Side-chain preferences of a minibinder against the Helicobacter ATP synthase epsilon chain

The binder covered a largely hydrophobic patch of strands, bordered by loops bearing acidic side chains, on the ATP synthase epsilon chain from Helicobacter. It was a 93-residue minibinder that met this surface with its second and third helices. All structures were computed, and every binding outcome is a prediction from a modeled interface, not a measurement.

Target sequence: MALLKISVVVPEGEVYTGEVKSVVLPGVEGEFGVLYGHSNMITLLQAGVIEIETENQKEHIAINWGYAEVTNERVDILADGAVFIKKESDDRDDAISRAKKLLEDASSDRLAVSSVLAKIESL

Starting binder sequence: LSREDFEKMTIEELEDELEYSKSSKEVTKKFLKIVKRKLAEQLEELAKNGPTARVLQKIDFYTMLIGVAKEFIREVEEEIEIVKELLAKKKAQ

Folding the sequences together gives this model.
Amino acid sequence: MALLKISVVVPEGEVYTGEVKSVVLPGVEGEFGVLYGHSNMITLLQAGVIEIETENQKEHIAINWGYAEVTNERVDILADGAVFIKKESDDRDDAISRAKKLLEDASSDRLAVSSVLAKIESL
Amino acid sequence: LSREDFEKMTIEELEDELEYSKSSKEVTKKFLKIVKRKLAEQLEELAKNGPTARVLQKIDFYTMLIGVAKEFIREVEEEIEIVKELLAKKKAQ
């Protein structure tokens, strides 16, 4: 099975790069999934969580806002801020705290933010 | 894609390409507007409080994004005109 290349870049540099099985993106019109061979697409991303499925595990990246270019074999994401939440990390609680702040700062819709924040805490 | 590549497409393929190009252009224009506003905010921060590593990193990032977005828009606009021309020719037959 061909793997999808993904890159997530913020002003500080590259937050994530890798080859993955799938990505779920928080598009401004709703969440959508990307696999290898996806048709070309450019879209804006809203505050939310990128879900990455590798061969071994699922990983999560909180973003405040972004721009995604999707091609057949890659997804390039540019975000203003991002927090990588690694499932098996000594810094997981700190990452969750930073992700919550990023999302709270990004949105005035407290109910929408509360839903996403609850999802992050259950990871 | 070159003009030659588009010339080989069917009417249906060209219509799909036109829709994709127009959508991509509109999304990238929205992105450009947002990034320009964010750059202006960082330039104001620089003027008020002087340089920090964070502010300089953001200025560099947004400046690069503006350039890339403008180039992409220009390329897509040229593509749109080519596809429109070819559609008109094929539909006239």

At the start, binder Val27, Phe31 and Ile34 on helix 2 lay across target Ile42, Thr43, Leu44, Trp65 and Tyr67. From helix 3, Phe61 rested on target Val10 and Pro11, while binder Lys38 and Tyr62 both engaged target Asp80. Each candidate was made from the incumbent, the best design so far, and compared with it. All mutations were in the binder.

The first candidate, Ser24Gln in helix 2, was predicted to impair binding severely. Serine had only grazed target Ile42, and the variant could not be placed with confidence. The longer glutamine may have lacked room among its neighbors.

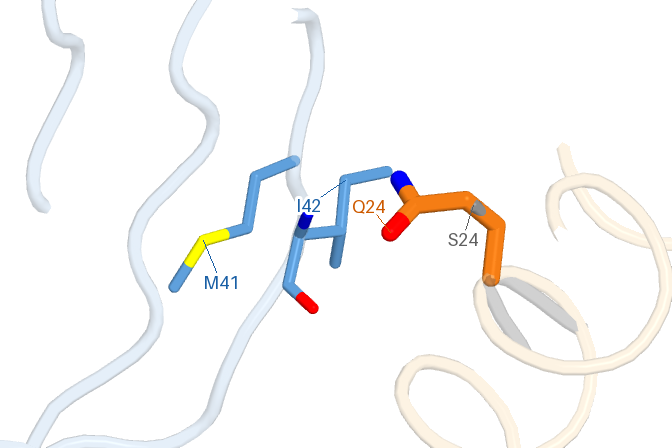
Ser24Gln overlaid on the earlier pose near target Met41 and Ile42, with the old side chain gray, the new one orange and target residues blue. Dashes in these pictures mark polar contacts in a single prediction; the text counts only contacts that most of the models share.

Arg37Met, also in helix 2, was predicted to improve binding and gave a new incumbent. Neither side chain touched the target consistently, and binder Leu65 lost its packing against target Leu78. The contacts did not explain the gain.

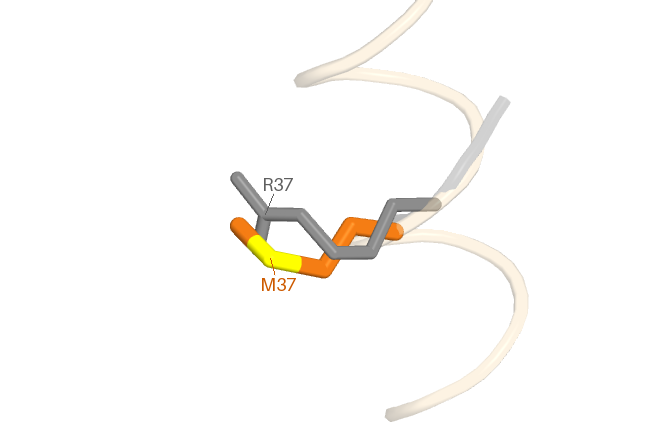
Arg37Met, with no target residue close enough to be drawn.

Pairing Phe31Leu in helix 2 with Glu77Lys in helix 3 impaired predicted binding. Leucine still met target Leu44 and Tyr67 but no longer reached Trp65, and position 77 had no lasting contact in either form. Binder Val35 and Gln57 gained contacts, while Thr28, Lys30 and Lys58 lost some. Removal of the broad aromatic ring was a plausible cause, although it was not tested alone.

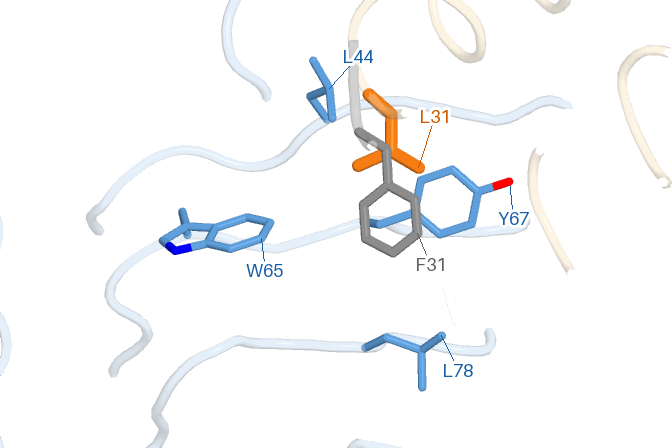
Phe31Leu among target Leu44, Trp65, Tyr67 and Leu78.

Phe61Glu and Phe72Tyr, both in helix 3, were together predicted to impair binding greatly. Phe61 had covered target Val10 and Pro11, and Phe72 had leaned on target Ile42. No reliable complex emerged, perhaps because a carboxylate is costly to bury against nonpolar side chains.

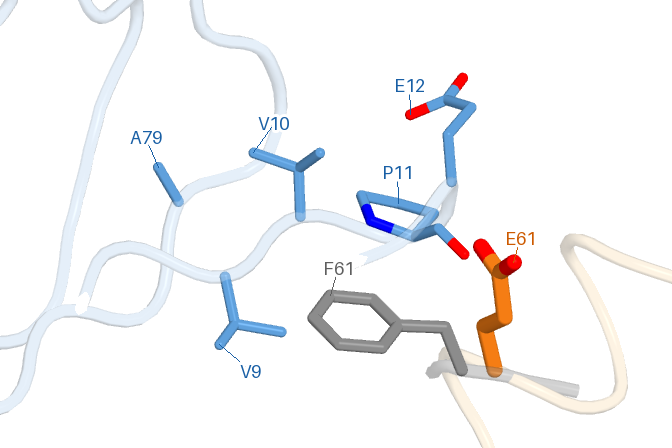
Phe61Glu overlaid on the earlier pose near target Val10, Pro11 and Glu12.

For Phe31Tyr with Tyr62Val, the prediction was severely impaired binding. The first mutation added a hydroxyl to the ring lying among target Leu44, Trp65 and Tyr67, and the second removed a hydrogen bond from helix 3 to target Asp80. Either could have left the binder's placement uncertain.

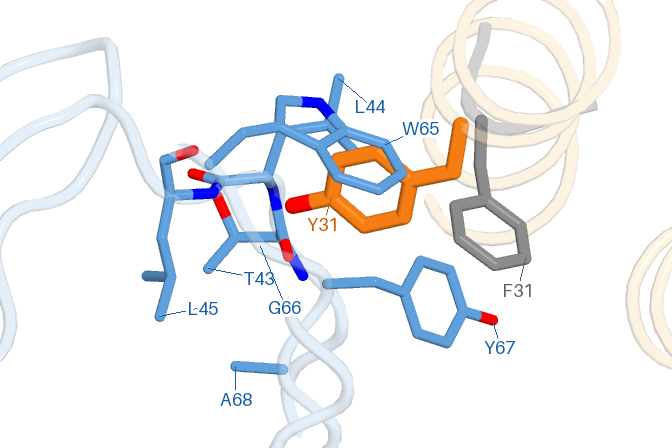
Phe31Tyr overlaid on the earlier pose near target Leu44, Trp65 and Tyr67.

The next candidate combined Tyr20Leu with Tyr62Phe and was predicted to impair binding sharply. In the incumbent, Tyr20 on helix 2 had rested against target Asn40 and Met41. The variant lacked both that ring and the hydroxyl directed at target Asp80, and it found no dependable position.

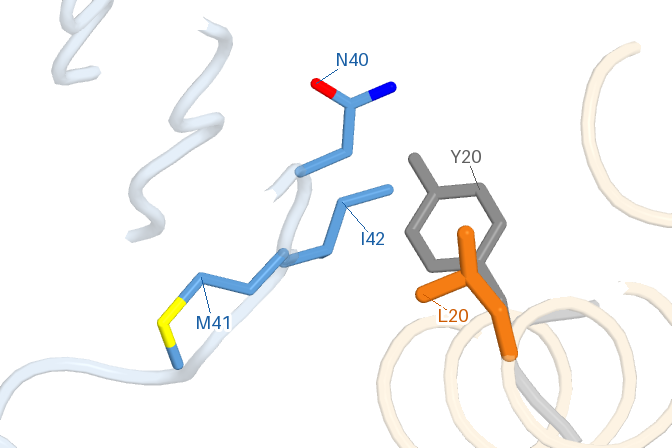
Tyr20Leu beside target Asn40, Met41 and Ile42.

Tyr62Phe alone also greatly impaired predicted binding, leaving the complex unresolved. Phenylalanine retains the ring and lacks only the hydroxyl, so the result pointed to the hydrogen bond with target Asp80 as an important anchor. This mutation could have sufficed to explain the preceding result.

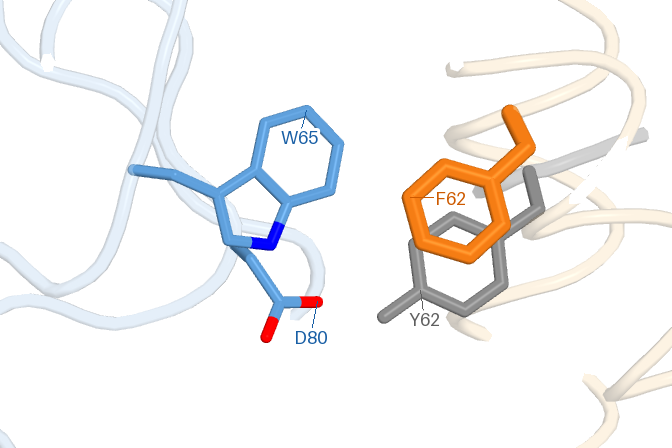
Tyr62Phe beside target Trp65 and Asp80.

Ser23His in helix 2 was predicted to impair binding by a wide margin. Serine had made no persistent contact with the target, and the histidine variant gave no trustworthy arrangement to inspect, so the cause remained unclear.

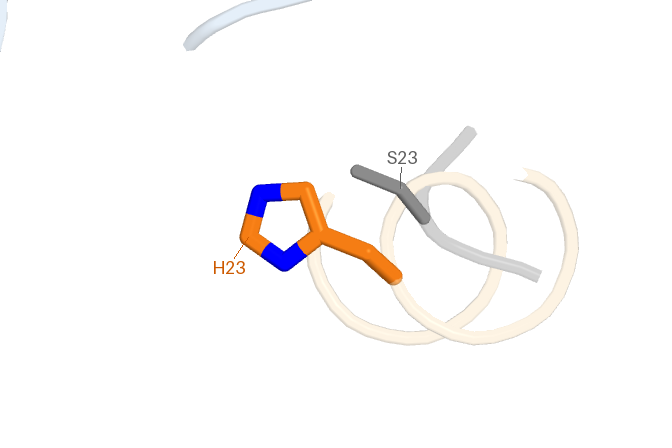
Ser23His, with no target residue near enough to show.

With Val27Leu, modeled binding was heavily impaired. Valine had fitted against the target strand at Ile42, Thr43 and Leu44, whereas the variant had no well-defined position. Because leucine is also hydrophobic, its extra length or different branching was the likely difficulty.

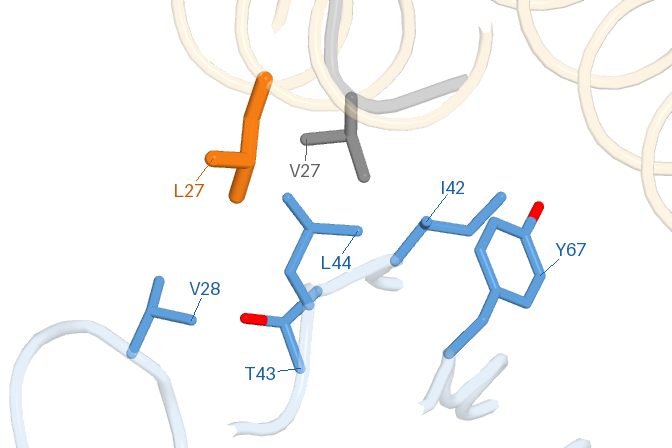
Val27Leu facing target Ile42, Thr43, Leu44 and Tyr67.

The combination of Tyr20Ser, Val27Leu and Phe61His was predicted to impair binding severely and yielded no credible complex. Besides repeating the leucine, it removed the ring beside target Asn40 and Met41 and offered a more polar one to target Val10 and Pro11. These effects could not be separated.

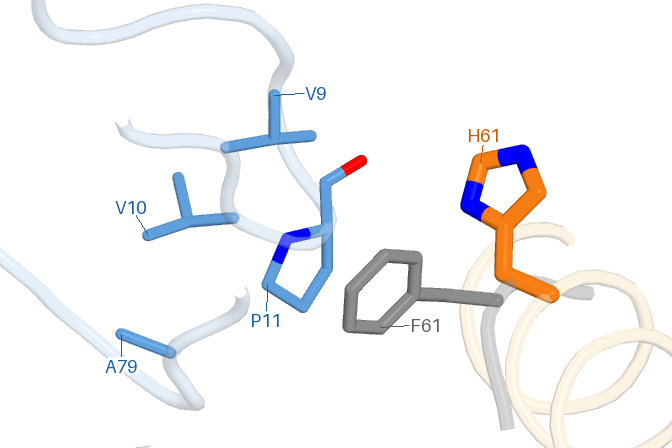
Phe61His overlaid on the earlier pose near target Val9, Val10, Pro11 and Ala79.

Val27Ser with Lys30Asn strongly impaired computed binding. Both original helix 2 residues had touched target Leu44, with valine also covering Ile42 and Thr43. The variant could not be positioned reliably, possibly because short polar side chains shield this strand poorly.

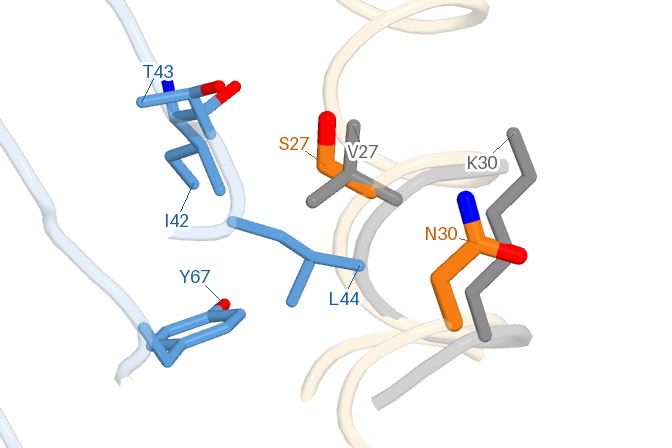
Val27Ser and Lys30Asn overlaid on the earlier pose near target Ile42, Thr43 and Leu44.

Val27Ala, Gln57Met and Leu65Lys were jointly predicted to impair binding greatly, and the binder's position became uncertain. Alanine offered less surface to the target strand around Ile42. On helix 3, Gln57 had brushed target Pro11 and Glu12, and Leu65 had just reached target Leu78, where a lysine charge may have been unfavorable.

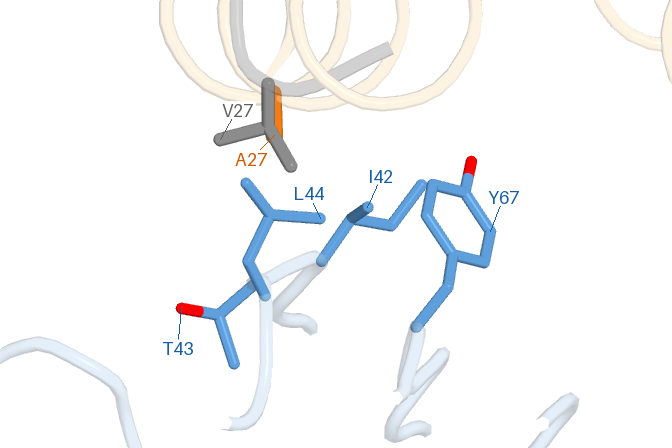
Val27Ala facing target Ile42, Thr43, Leu44 and Tyr67.

When Tyr20Asn was combined with Phe31Thr, predicted binding was severely impaired. Small polar residues replaced the rings that had covered target Asn40 and Met41 and the Leu44, Trp65 and Tyr67 cluster. The loss of so much packing surface probably explained why no convincing complex formed.

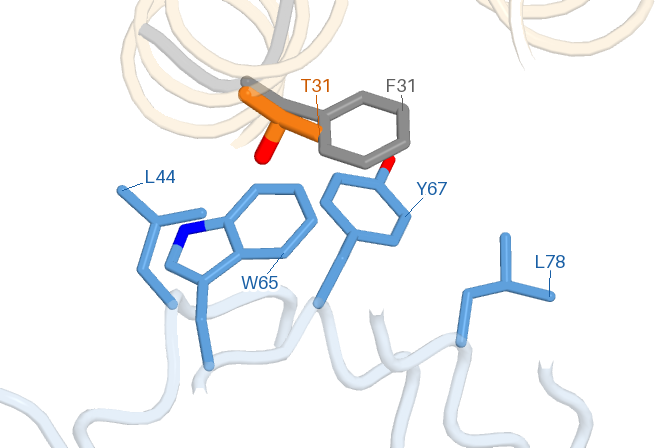
Phe31Thr overlaid on the earlier pose near target Leu44, Trp65 and Tyr67.

Ser23His, Lys30Glu and Phe72Lys were together predicted to improve binding, and all joined Arg37Met in the incumbent. Lys72 kept the contact with target Ile42 and added a salt bridge to target Glu69, a dual role suited to a long aliphatic chain with a charged tip. Glu30 still lay against target Leu44, and His23 lightly touched Ile42. Binder Thr28 and Leu65 also gained packing against target Tyr67 and Leu78, respectively. The salt bridge was an attractive explanation, since Ser23His alone had been unfavorable, but no candidate isolated it.

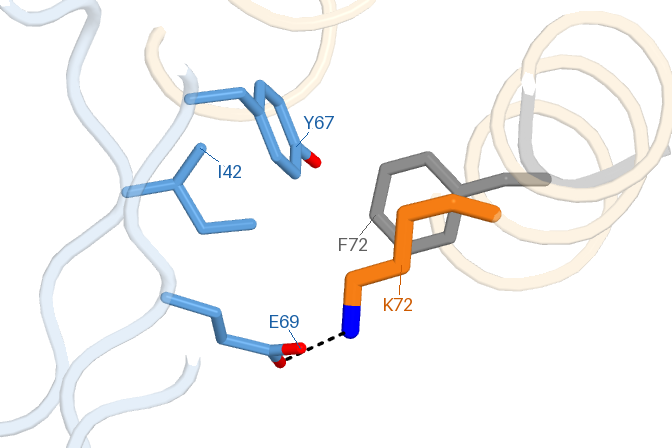
Phe72Lys beside target Ile42, Tyr67 and Glu69.

Ser24Gln with Thr28Ala improved predicted binding, and both were carried forward. Where serine had skimmed target Ile42, Gln24 hydrogen-bonded to that residue's backbone and lay against Met41. Ala28 gave up threonine's hydrogen bond and packing with target Tyr67 and only grazed Ile42. Elsewhere, binder His23 gained a hydrogen bond to target Glu29 and Phe61 extended onto target Leu78 and Ala79, while binder Tyr20 lost its packing. The smaller residue one turn away may have let helix 2 accommodate the previously unfavorable glutamine, although the incumbent had also changed since that first attempt.

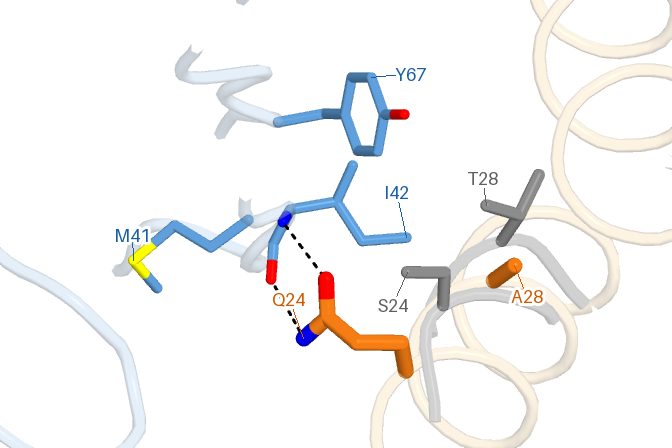
Ser24Gln and Thr28Ala beside target Met41, Ile42 and Tyr67.

Phe31Asp was predicted to impair binding drastically. It replaced the ring spanning target Leu44, Trp65 and Tyr67 with a short charged group, and no clear binding mode remained. This single mutation supported the inference that the site needed a large nonpolar side chain.

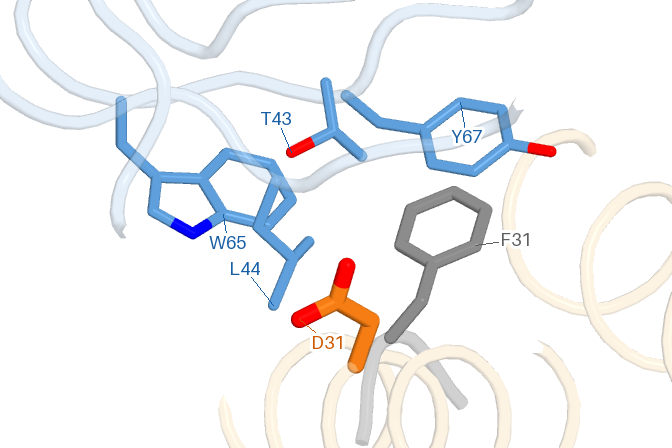
Phe31Asp overlaid on the earlier pose near target Leu44, Trp65 and Tyr67.

The pair Tyr20Phe and Gln57His was predicted to improve binding and entered the incumbent. Tyr20 had by then been hydrogen-bonded to the backbone of target Asn40, whereas Phe20 settled against target Met41, a good partner for an aromatic ring. His57 preserved glutamine's contact with target Pro11 and may have offered it a flatter face. Either mutation could have supplied the gain.

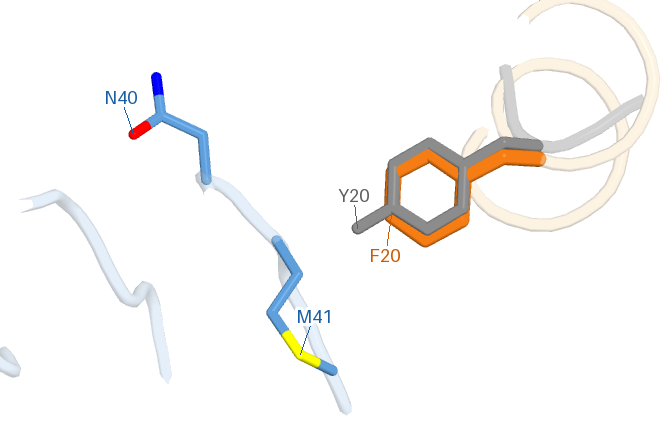
Tyr20Phe beside target Asn40 and Met41.

Introducing Phe61Asn with Leu65Glu greatly impaired modeled binding. In the incumbent, Phe61 contacted target Val9, Val10, Pro11, Leu78 and Ala79, and Leu65 contacted target Trp65 and Leu78. Polar replacements presumably matched this hydrophobic surface poorly, and the variant could not be placed securely.

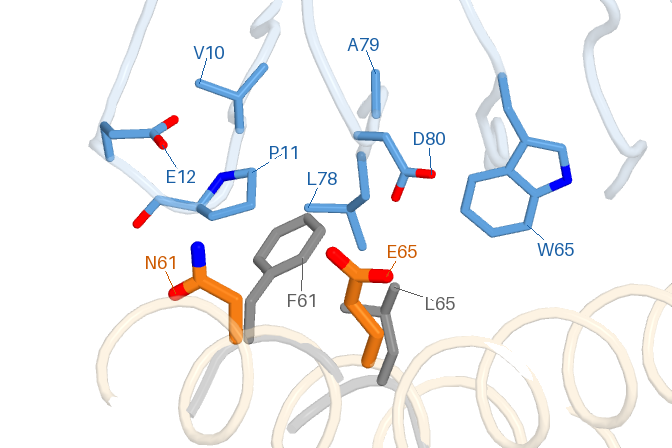
Phe61Asn and Leu65Glu overlaid on the earlier pose near target Val10, Pro11, Trp65 and Leu78.

Gln24Met with Phe61Val was predicted to impair binding severely, again without a reliable complex. Methionine could not reproduce glutamine's hydrogen bond to the backbone of target Ile42, and valine was probably too small to span the surface under Phe61. Hydrophobic character alone appeared insufficient at one or both positions.

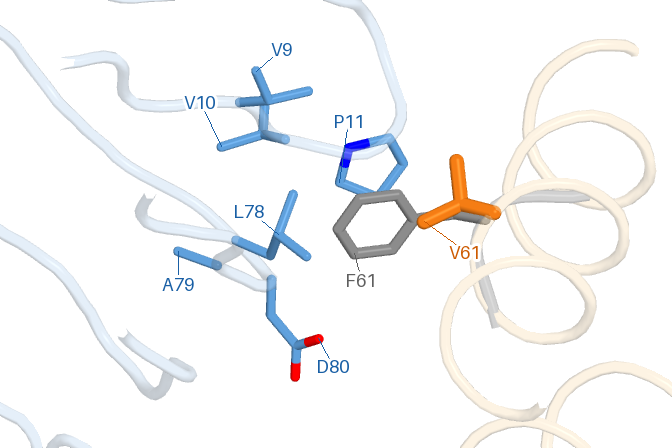
Phe61Val overlaid on the earlier pose near target Val9, Val10, Pro11, Leu78 and Ala79.

The best design overall carried Tyr20Phe, Ser23His, Ser24Gln, Thr28Ala, Lys30Glu, Arg37Met, Gln57His and Phe72Lys. It was predicted to bind far better than the starting design, and its interface was modeled with confidence.

Final binder sequence: LSREDFEKMTIEELEDELEFSKHQKEVAKEFLKIVKMKLAEQLEELAKNGPTARVLHKIDFYTMLIGVAKEKIREVEEEIEIVKELLAKKKAQ

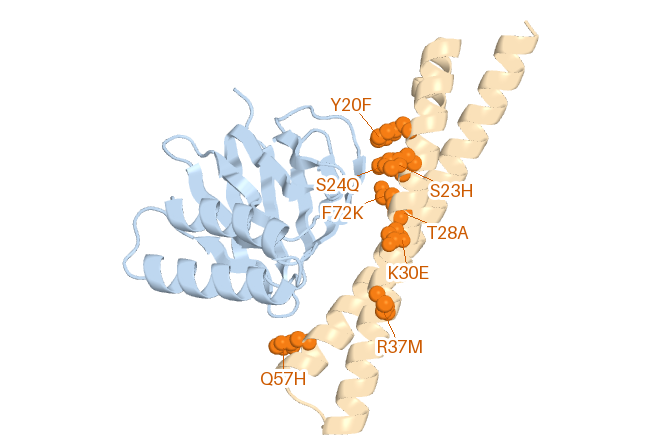
The final complex, with the target pale blue, the binder pale orange and side chains that differ from the start as orange spheres.

Taken together, the predictions favored a hydrophobic center of closely matched shape. Binder Phe31 lay on target Leu44, Trp65 and Tyr67, and binder Phe61 covered the patch from target Val9 to Pro11 along with Leu78 and Ala79. Valine suited binder position 27 against the strand around target Ile42, while binder Ile34, Val35 and Leu65 added packing on target Trp65. Every candidate that altered position 27, 31 or 61 fared worse, although Phe61 was never changed alone.

Around that center, the predictions favored polar partners for the target's acidic residues and backbone: binder Tyr62 and Lys38 for Asp80, Lys72 for Glu69, His23 for Glu29, and Gln24 for the backbone of Ile42. Rings at binder positions 20 and 57 were favored as a pair, beside target Met41 and Pro11. His23 and Gln24 were accepted only alongside other mutations, so neither should be assumed to transfer alone. The changes to avoid, by these predictions, were removing the hydroxyl of binder Tyr62, lengthening or shrinking Val27, and putting small, polar or charged side chains in place of Phe31 and Phe61.